An arginine, in a loop that also carried a phenylalanine and a proline, was the most distinctive residue of the site examined on the C-terminal domain of the clostridial sporulation initiation factor Spo0A. Variants of a 72-residue minibinder were compared at this site. All structures and binding outcomes were computed, and none was measured in an experiment.

Target sequence: MKYERETCNLLRRLGVNNSYVGFRYTVYGVIRAIANPELLIYISKGLYVEISAEYHTSIGCVERNIRTIISTIWLHGDRQLLNQVFGFELEQKPRNGAFIDALSHYVVEHYYD

Starting binder: QNEERVREVARRARELAEEYEGSDDISGLTRRVWQAYEEVAAGVDPGDEDELDYLYYIAQGILRDAVRSRRQ

Structure prediction before any mutation:
Amino acid sequence: MKYERETCNLLRRLGVNNSYVGFRYTVYGVIRAIANPELLIYISKGLYVEISAEYHTSIGCVERNIRTIISTIWLHGDRQLLNQVFGFELEQKPRNGAFIDALSHYVVEHYYD
Amino acid sequence: QNEERVREVARRARELAEEYEGSDDISGLTRRVWQAYEEVAAGVDPGDEDELDYLYYIAQGILRDAVRSRRQ
């Protein structure tokens, strides 16, 4: 899928990898959010529904595992790079929707065709 | 309701972005926008994660746009 490699590489630079269940949920979520940002409006009824259908899991599982990705990056990952992805210095751990949105914009901006 | 909170977060964030137009103080802008988010979010049921996520997403989008317009 377009942007998949760039999203994976960005997440690895942030400090997470495929050993986290939420890694693939986040990658797919970013790609879907690039194509349809409206999925982030009521995220449990939009994005999480699509991810949960793709990976045959529950909305709760999707939410929890993406949150684990963010927490891992926040506590043990590259906070300087995370700030670059957002475009400003974060004063608190971001919520799932904002994280997906920030990744989606960063990936598009840094995409090489 | 939810639409009113969305409009209020957006209004406050945009006003702050205008106030800081031309300023180098990105940290100050960021802090004040998140403060505005927290004040609006205080009216939301703590268990309503979807609304909290959406309000956060709106504030973050406005911040990102404001910061980008400075950097070119």

The starting binder met the target mainly through helix 3, with support from helix 2. Each round was compared with the parent sequence, the best design up to that point.

In round 1, with Arg64 to Leu in place, the target was predicted to be engaged worse than by the parent sequence. On helix 3, the arginine had formed a salt bridge with target Asp101 and rested against His105. The variant could not be placed reliably, possibly because leucine lacked the reach and polarity for this patch.

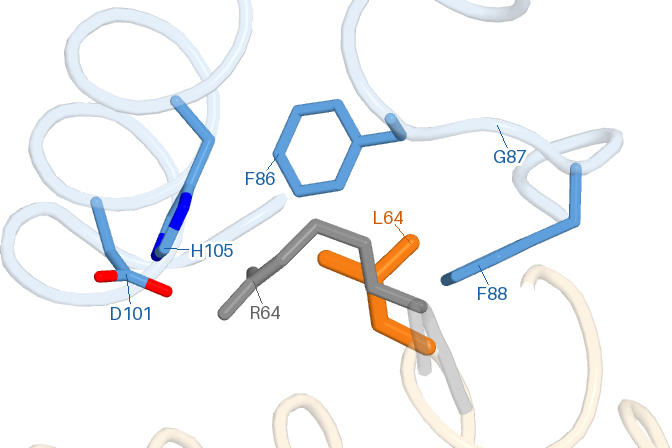
Binder Arg64 to Leu near target Asp101 and His105, with the old side chain in gray, the new one in orange and target residues in blue. In every panel, a dashed line is a polar contact in that particular model; a bond that most other predictions lack is treated as absent in the text.

Round 2 altered the binder by Tyr57 to Ala, which loosened its predicted grip. The helix 3 tyrosine had lain against target Leu40 and Asp101. No dependable complex emerged with alanine, whose methyl group was probably too small to cover that surface.

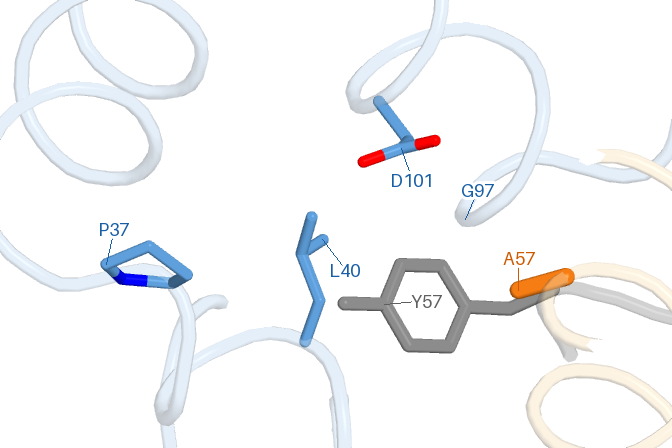
Binder Tyr57 to Ala, with target Leu40, Gly97 and Asp101.

In round 3, Leu52 to Asp pushed computed binding downward. The leucine, on helix 3, had only grazed target Arg95. Although aspartate can pair with arginine, the variant's position was uncertain. Another negative charge beside binder Glu49 and Asp53 may have unsettled the helix.

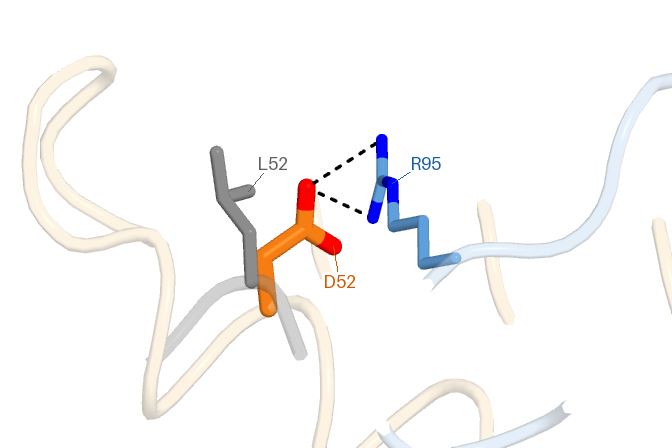
Binder Leu52 to Asp beside target Arg95.

Carrying Ser27 to Tyr in round 4, the binder was expected to attach with about equal firmness. Both side chains merely brushed target Glu91 from helix 2, so the ring apparently found little surface to cover. The serine was retained.

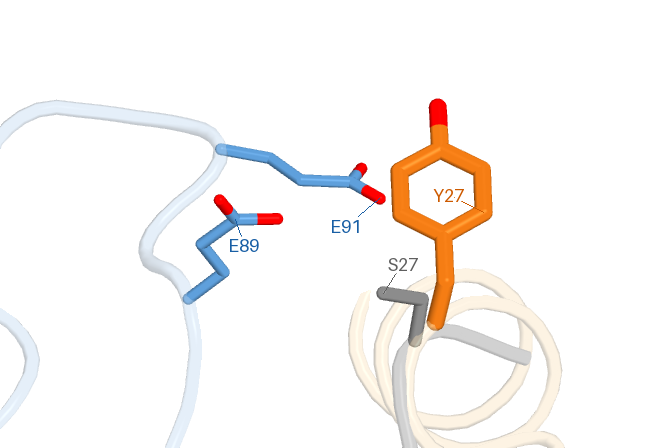
Binder Ser27 to Tyr, with target Glu89 and Glu91.

The round 5 variant, Tyr56 to Thr with Arg64 to Asn, was predicted to bind less strongly. On helix 3, Tyr56 had leaned on target Pro94, Arg95 and Ala98, while Arg64 had reached target Asp101 and His105. The shorter side chains gave no trustworthy complex, and their effects could not be separated.

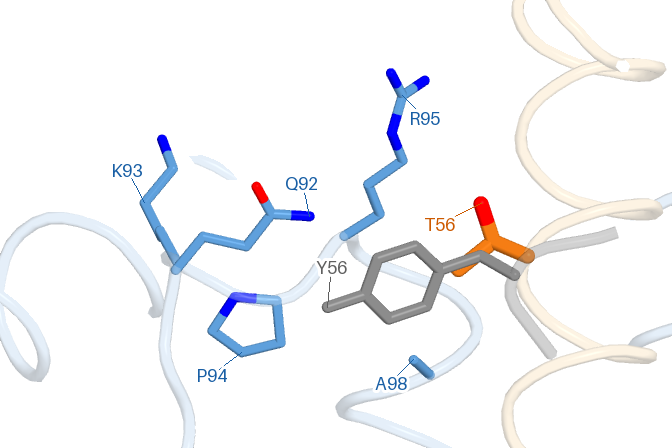
Binder Tyr56 to Thr near target Pro94, Arg95 and Ala98.

When Tyr54 to Arg was introduced in round 6, modeled binding weakened. The helix 3 ring had covered target Ile41, a nonpolar side chain that was probably a poor partner for arginine. The variant's placement was too uncertain to reveal new contacts, and the starting binder remained the parent sequence.

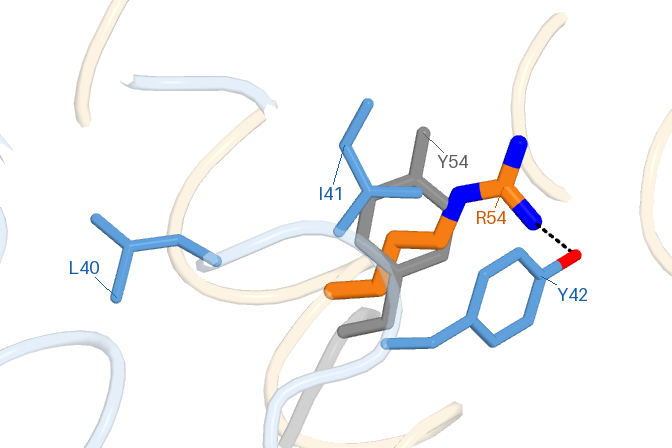
Binder Tyr54 to Arg, with target Leu40, Ile41 and Tyr42.

With Tyr56 to Gln in place in round 7, the target was predicted to be engaged far better. Glutamine gave up the tyrosine's contact with target Pro94, kept those with Arg95 and Ala98, and added a hydrogen bond to the Arg95 backbone. Binder Trp34 also gained packing against target Leu90 and Gln92, and binder Gln60 against target Phe88. A slender side chain with an amide able to reach the backbone may have let both helices settle onto the loop. This variant became the parent sequence.

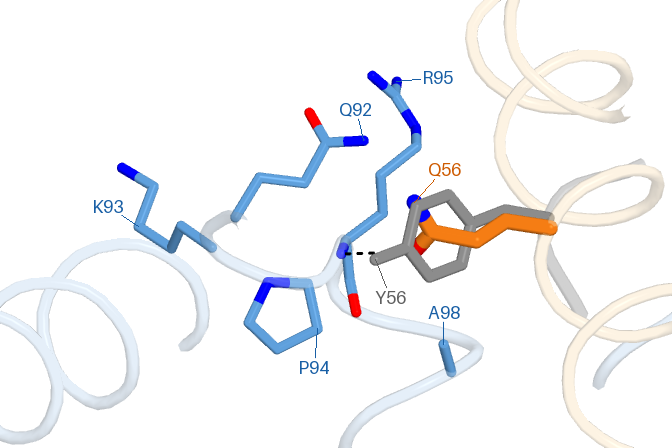
Binder Tyr56 to Gln near target Pro94, Arg95 and Ala98.

Round 8 altered the binder by Gln1 to Met, which tightened its predicted grip. The N-terminal glutamine had made no lasting contact, whereas methionine lay against target Tyr42. Its flexible, nonpolar side chain plausibly suited the aromatic ring, and it was carried forward.

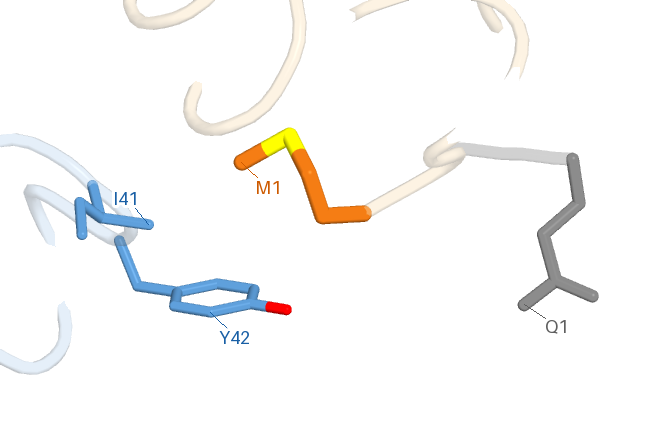
Binder Gln1 to Met near target Ile41 and Tyr42, with the old binder superimposed on the new pose.

In round 9, Trp34 to Ser left computed binding essentially unmoved. The helix 2 tryptophan had covered target Phe88, Leu90 and Gln92, while serine met Glu91 instead. Binder Asp53 gained a hydrogen bond to the target Gly97 backbone, but binder Gln60 lost its contacts with target Ala98 and Asp101. The contacts did not explain why these losses were tolerated. Tryptophan stayed.

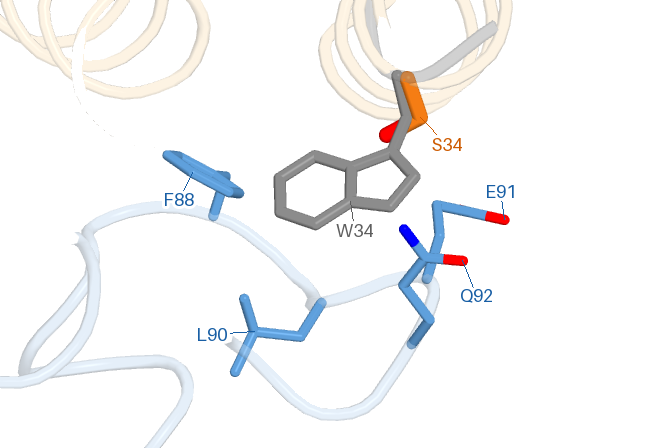
Binder Trp34 to Ser, with target Phe88, Leu90, Glu91 and Gln92.

Carrying Tyr37 to Asp in round 10, the binder was expected to attach far less firmly. The helix 2 tyrosine had only skimmed target Arg95, and aspartate made no persistent contact. So small a difference did not account for the drop, although the ring may have supported the binder's own fold. The substitution was discarded.

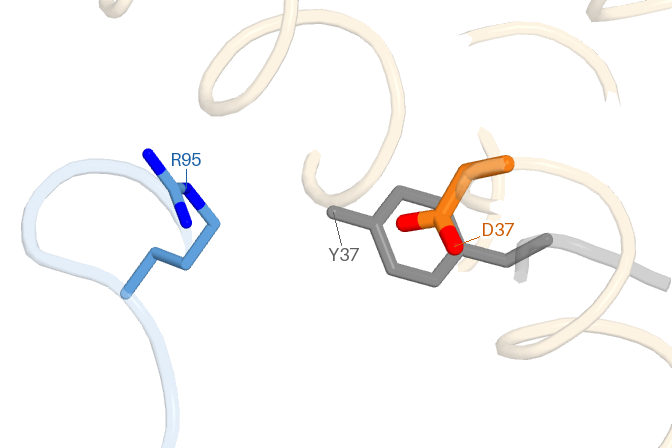
Binder Tyr37 to Asp beside target Arg95.

The round 11 variant, Leu63 to Phe with Arg64 to Lys, was predicted to bind far less strongly. On helix 3, Leu63 had rested on target Phe88, a contact that phenylalanine did not hold. Lysine lost the arginine's salt bridge to target Asp101 and its hydrogen bond and packing with His105, only grazing Val85, Phe86 and Ala102. Binder Gln60 also parted from target Phe88 and Ala98, though binder Trp34 gained target Pro94. Keeping ring-compatible hydrophobicity and positive charge thus did not preserve the contacts. Neither substitution could be blamed alone, and both were dropped.

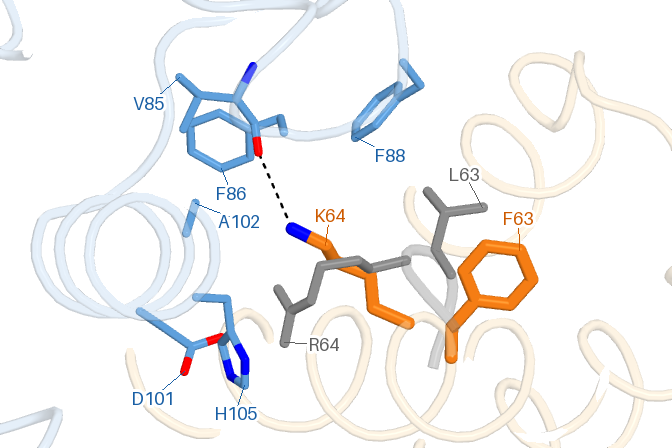
Binder Leu63 to Phe and Arg64 to Lys, with target Phe86, Phe88, Asp101 and His105.

When Tyr57 to Ile was introduced in round 12, modeled binding improved. Isoleucine maintained the contacts with target Leu40 and Asp101, and both it and binder Asp53 now lay against target Gly97. Together with the alanine result, this suggested that the position needed nonpolar bulk, and that a compact, branched shape fitted better than a long ring. Isoleucine entered the parent sequence.

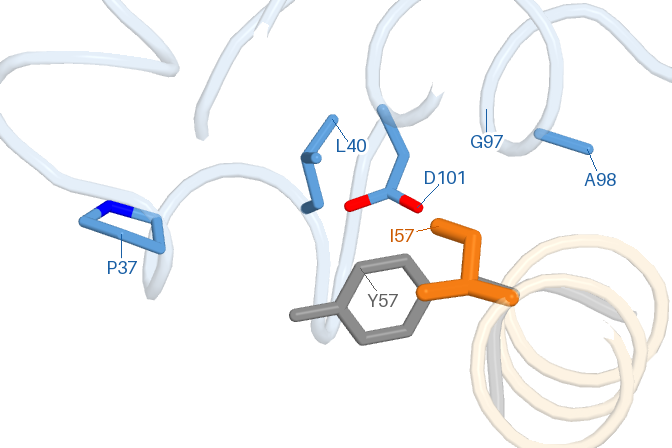
Binder Tyr57 to Ile near target Leu40, Gly97 and Asp101.

Round 13 altered the binder by Leu52 to Arg, which kept its predicted grip about as it was. Leucine by then lay against target Arg95, and arginine did likewise despite the shared charge. Its long aliphatic stem may have stood in for leucine in a way that aspartate could not. Leucine was retained.

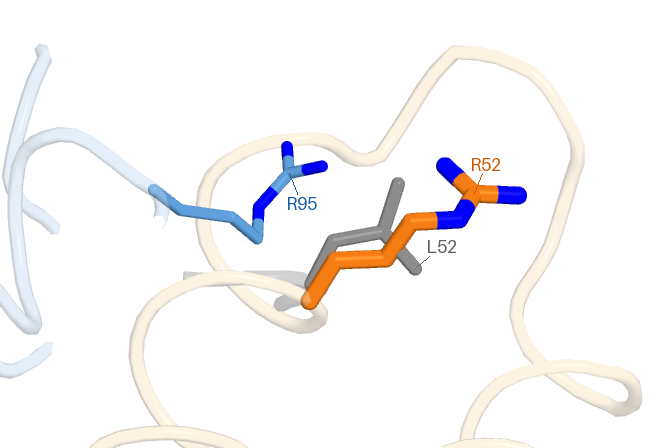
Binder Leu52 to Arg beside target Arg95.

In round 14, Gln60 to Phe with Arg70 to Leu pushed computed binding upward. In the middle of helix 3, phenylalanine preserved the packing against target Phe86, Phe88 and Ala98 but gave up the glutamine's hydrogen bonds to Asp101 and the Ala98 backbone. Binder Ile57 gained target Ala98, while binder Trp34 lost target Phe88. Position 70, near the helix end, held no stable contact in either form. An aromatic ring beside the target's phenylalanines was a plausible explanation, but neither substitution was tested alone. Both were carried forward.

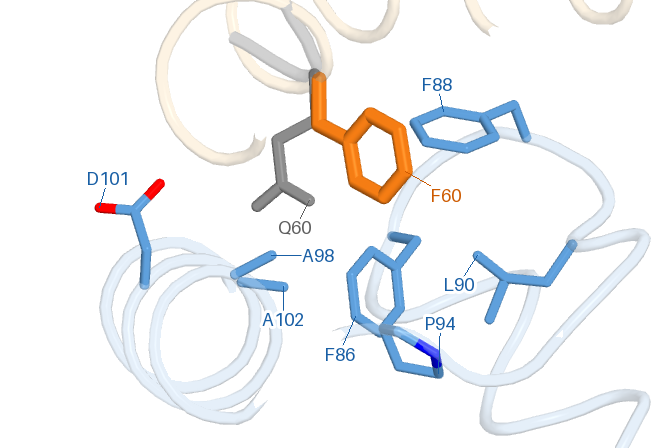
Binder Gln60 to Phe, with target Phe86, Phe88, Ala98 and Asp101.

Carrying Arg31 to Lys in round 15, the binder was expected to attach about as firmly as before. Either residue formed a salt bridge from helix 2 to target Glu91, which binder Trp34 now also touched. The two positive side chains appeared interchangeable here, and arginine stayed.

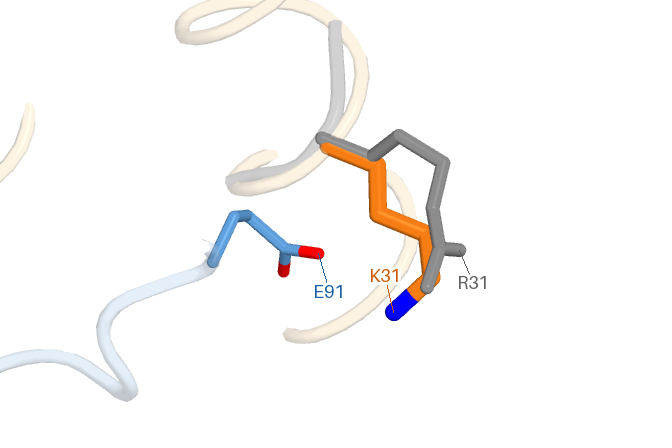
Binder Arg31 to Lys beside target Glu91.

The Asp53 to Thr variant of round 16 was predicted to bind about as strongly as the parent sequence. Threonine kept this helix 3 position against target Ile43 and Gly97 but lost the salt bridge to Arg95. Binder Asp50 gained a hydrogen bond to the target Ile43 backbone. That bond may have compensated, or packing may have mattered more than charge. Aspartate was kept.

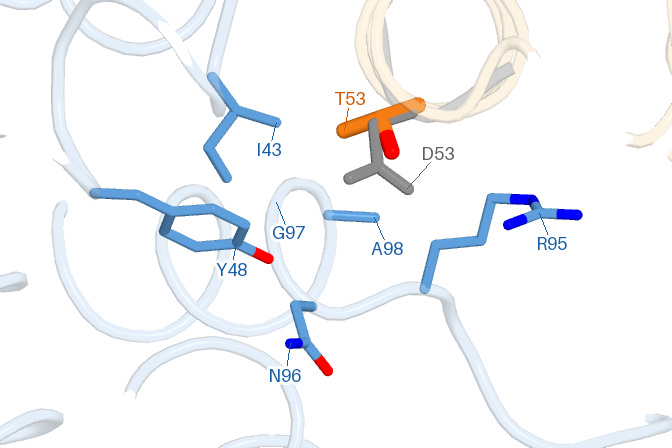
Binder Asp53 to Thr near target Ile43, Arg95 and Gly97.

When Tyr54 to Gly and Leu63 to Tyr were introduced in round 17, modeled binding weakened greatly. Glycine lost the contact with target Ile41, whereas Tyr63 still met target Phe88. Binder Met1, Arg31 and Trp34 also separated from target Ile41, Glu91 and Leu90, respectively. Glycine may have uncovered a nonpolar patch and loosened helix 3, but the larger residue at 63 could also have contributed. Neither was adopted.

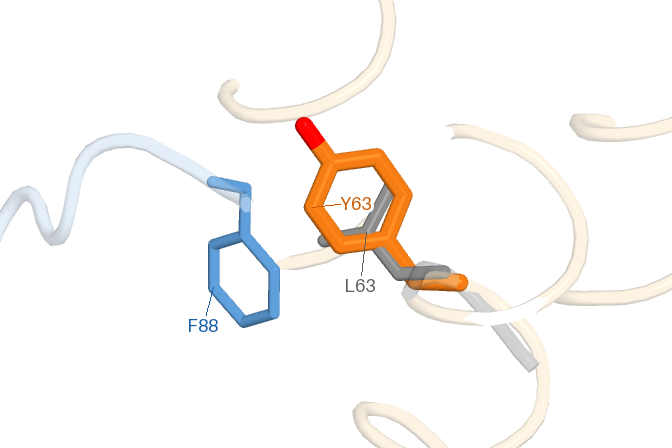
Binder Leu63 to Tyr beside target Phe88.

With Glu38 to Tyr in place in round 18, the target was predicted to be engaged about as well as before. The helix 2 glutamate had scarcely reached target Gln92, whereas tyrosine lay against it and formed a hydrogen bond. Binder Trp34 gained target Glu91, but binder Thr30 lost target Phe88 and binder Arg31 lost its salt bridge. Gains and losses apparently canceled, and the parent sequence stood.

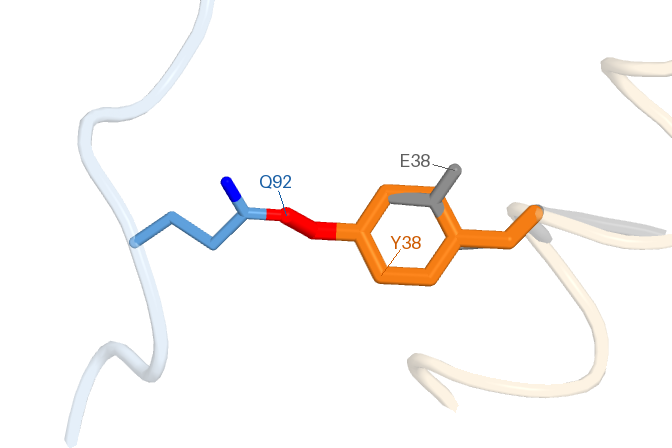
Binder Glu38 to Tyr beside target Gln92.

In round 19, Gln56 to Arg with Arg71 to Lys pushed computed binding sharply downward. Arg56 still touched target Arg95 but lost the backbone hydrogen bond and the Ala98 contact, and it brought like charges together. At the end of helix 3, Lys71 lost a faint contact with target Gly87. Binder Asp53 gained hydrogen bonds to the backbone of target Gly97 and Ala98, while binder Thr30, Trp34 and Asp53 left target Phe88, Leu90 and Ile43, respectively. Repulsion at position 56 was a likely cause, although it was not isolated. Both substitutions were discarded.

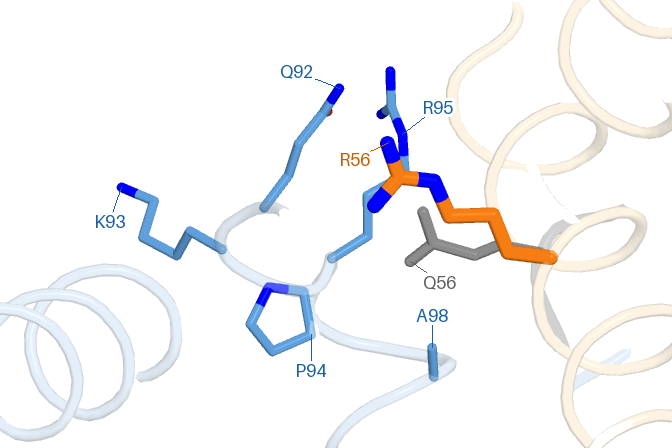
Binder Gln56 to Arg near target Pro94, Arg95 and Ala98.

The best design overall came from round 14 and combined Gln1 to Met, Tyr56 to Gln, Tyr57 to Ile, Gln60 to Phe and Arg70 to Leu. It was predicted to bind far better than the starting binder, and its interface was modeled with confidence.

Final binder: MNEERVREVARRARELAEEYEGSDDISGLTRRVWQAYEEVAAGVDPGDEDELDYLQIIAFGILRDAVRSLRQ

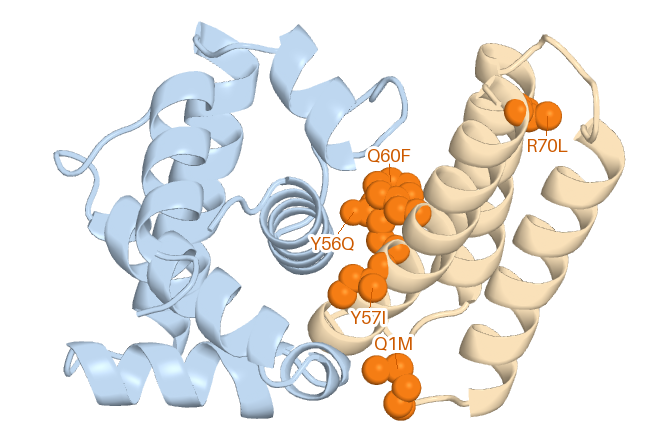
The whole final complex, with the target in pale blue, the binder in pale orange and side chains that differ from the start as orange spheres.

Overall, the predictions favored an interface carried by binder helix 3. At its center they preferred glutamine at 56 to bond with the target Arg95 backbone, a branched nonpolar residue at 57 against target Leu40 and Gly97, and probably phenylalanine at 60 against target Phe86 and Phe88. Around these, they favored methionine at 1 and tyrosine at 54 over the patch formed by target Ile41 and Tyr42, arginine at 64 beside target Phe86 and His105, and, on paired evidence only, leucine at 63. Binder Asp50 hydrogen-bonded to target Ser44, and binder Arg31, Glu49 and Arg68 paired with target Glu91, Arg95 and Glu109, respectively. Binder positions 27, 31, 34, 38 and 53 tolerated the replacements tried. The predictions disfavored aspartate at 37 or 52, alanine at 57, loss of the ring at 54 or the arginine at 64, and probably a positive charge at 56 facing target Arg95.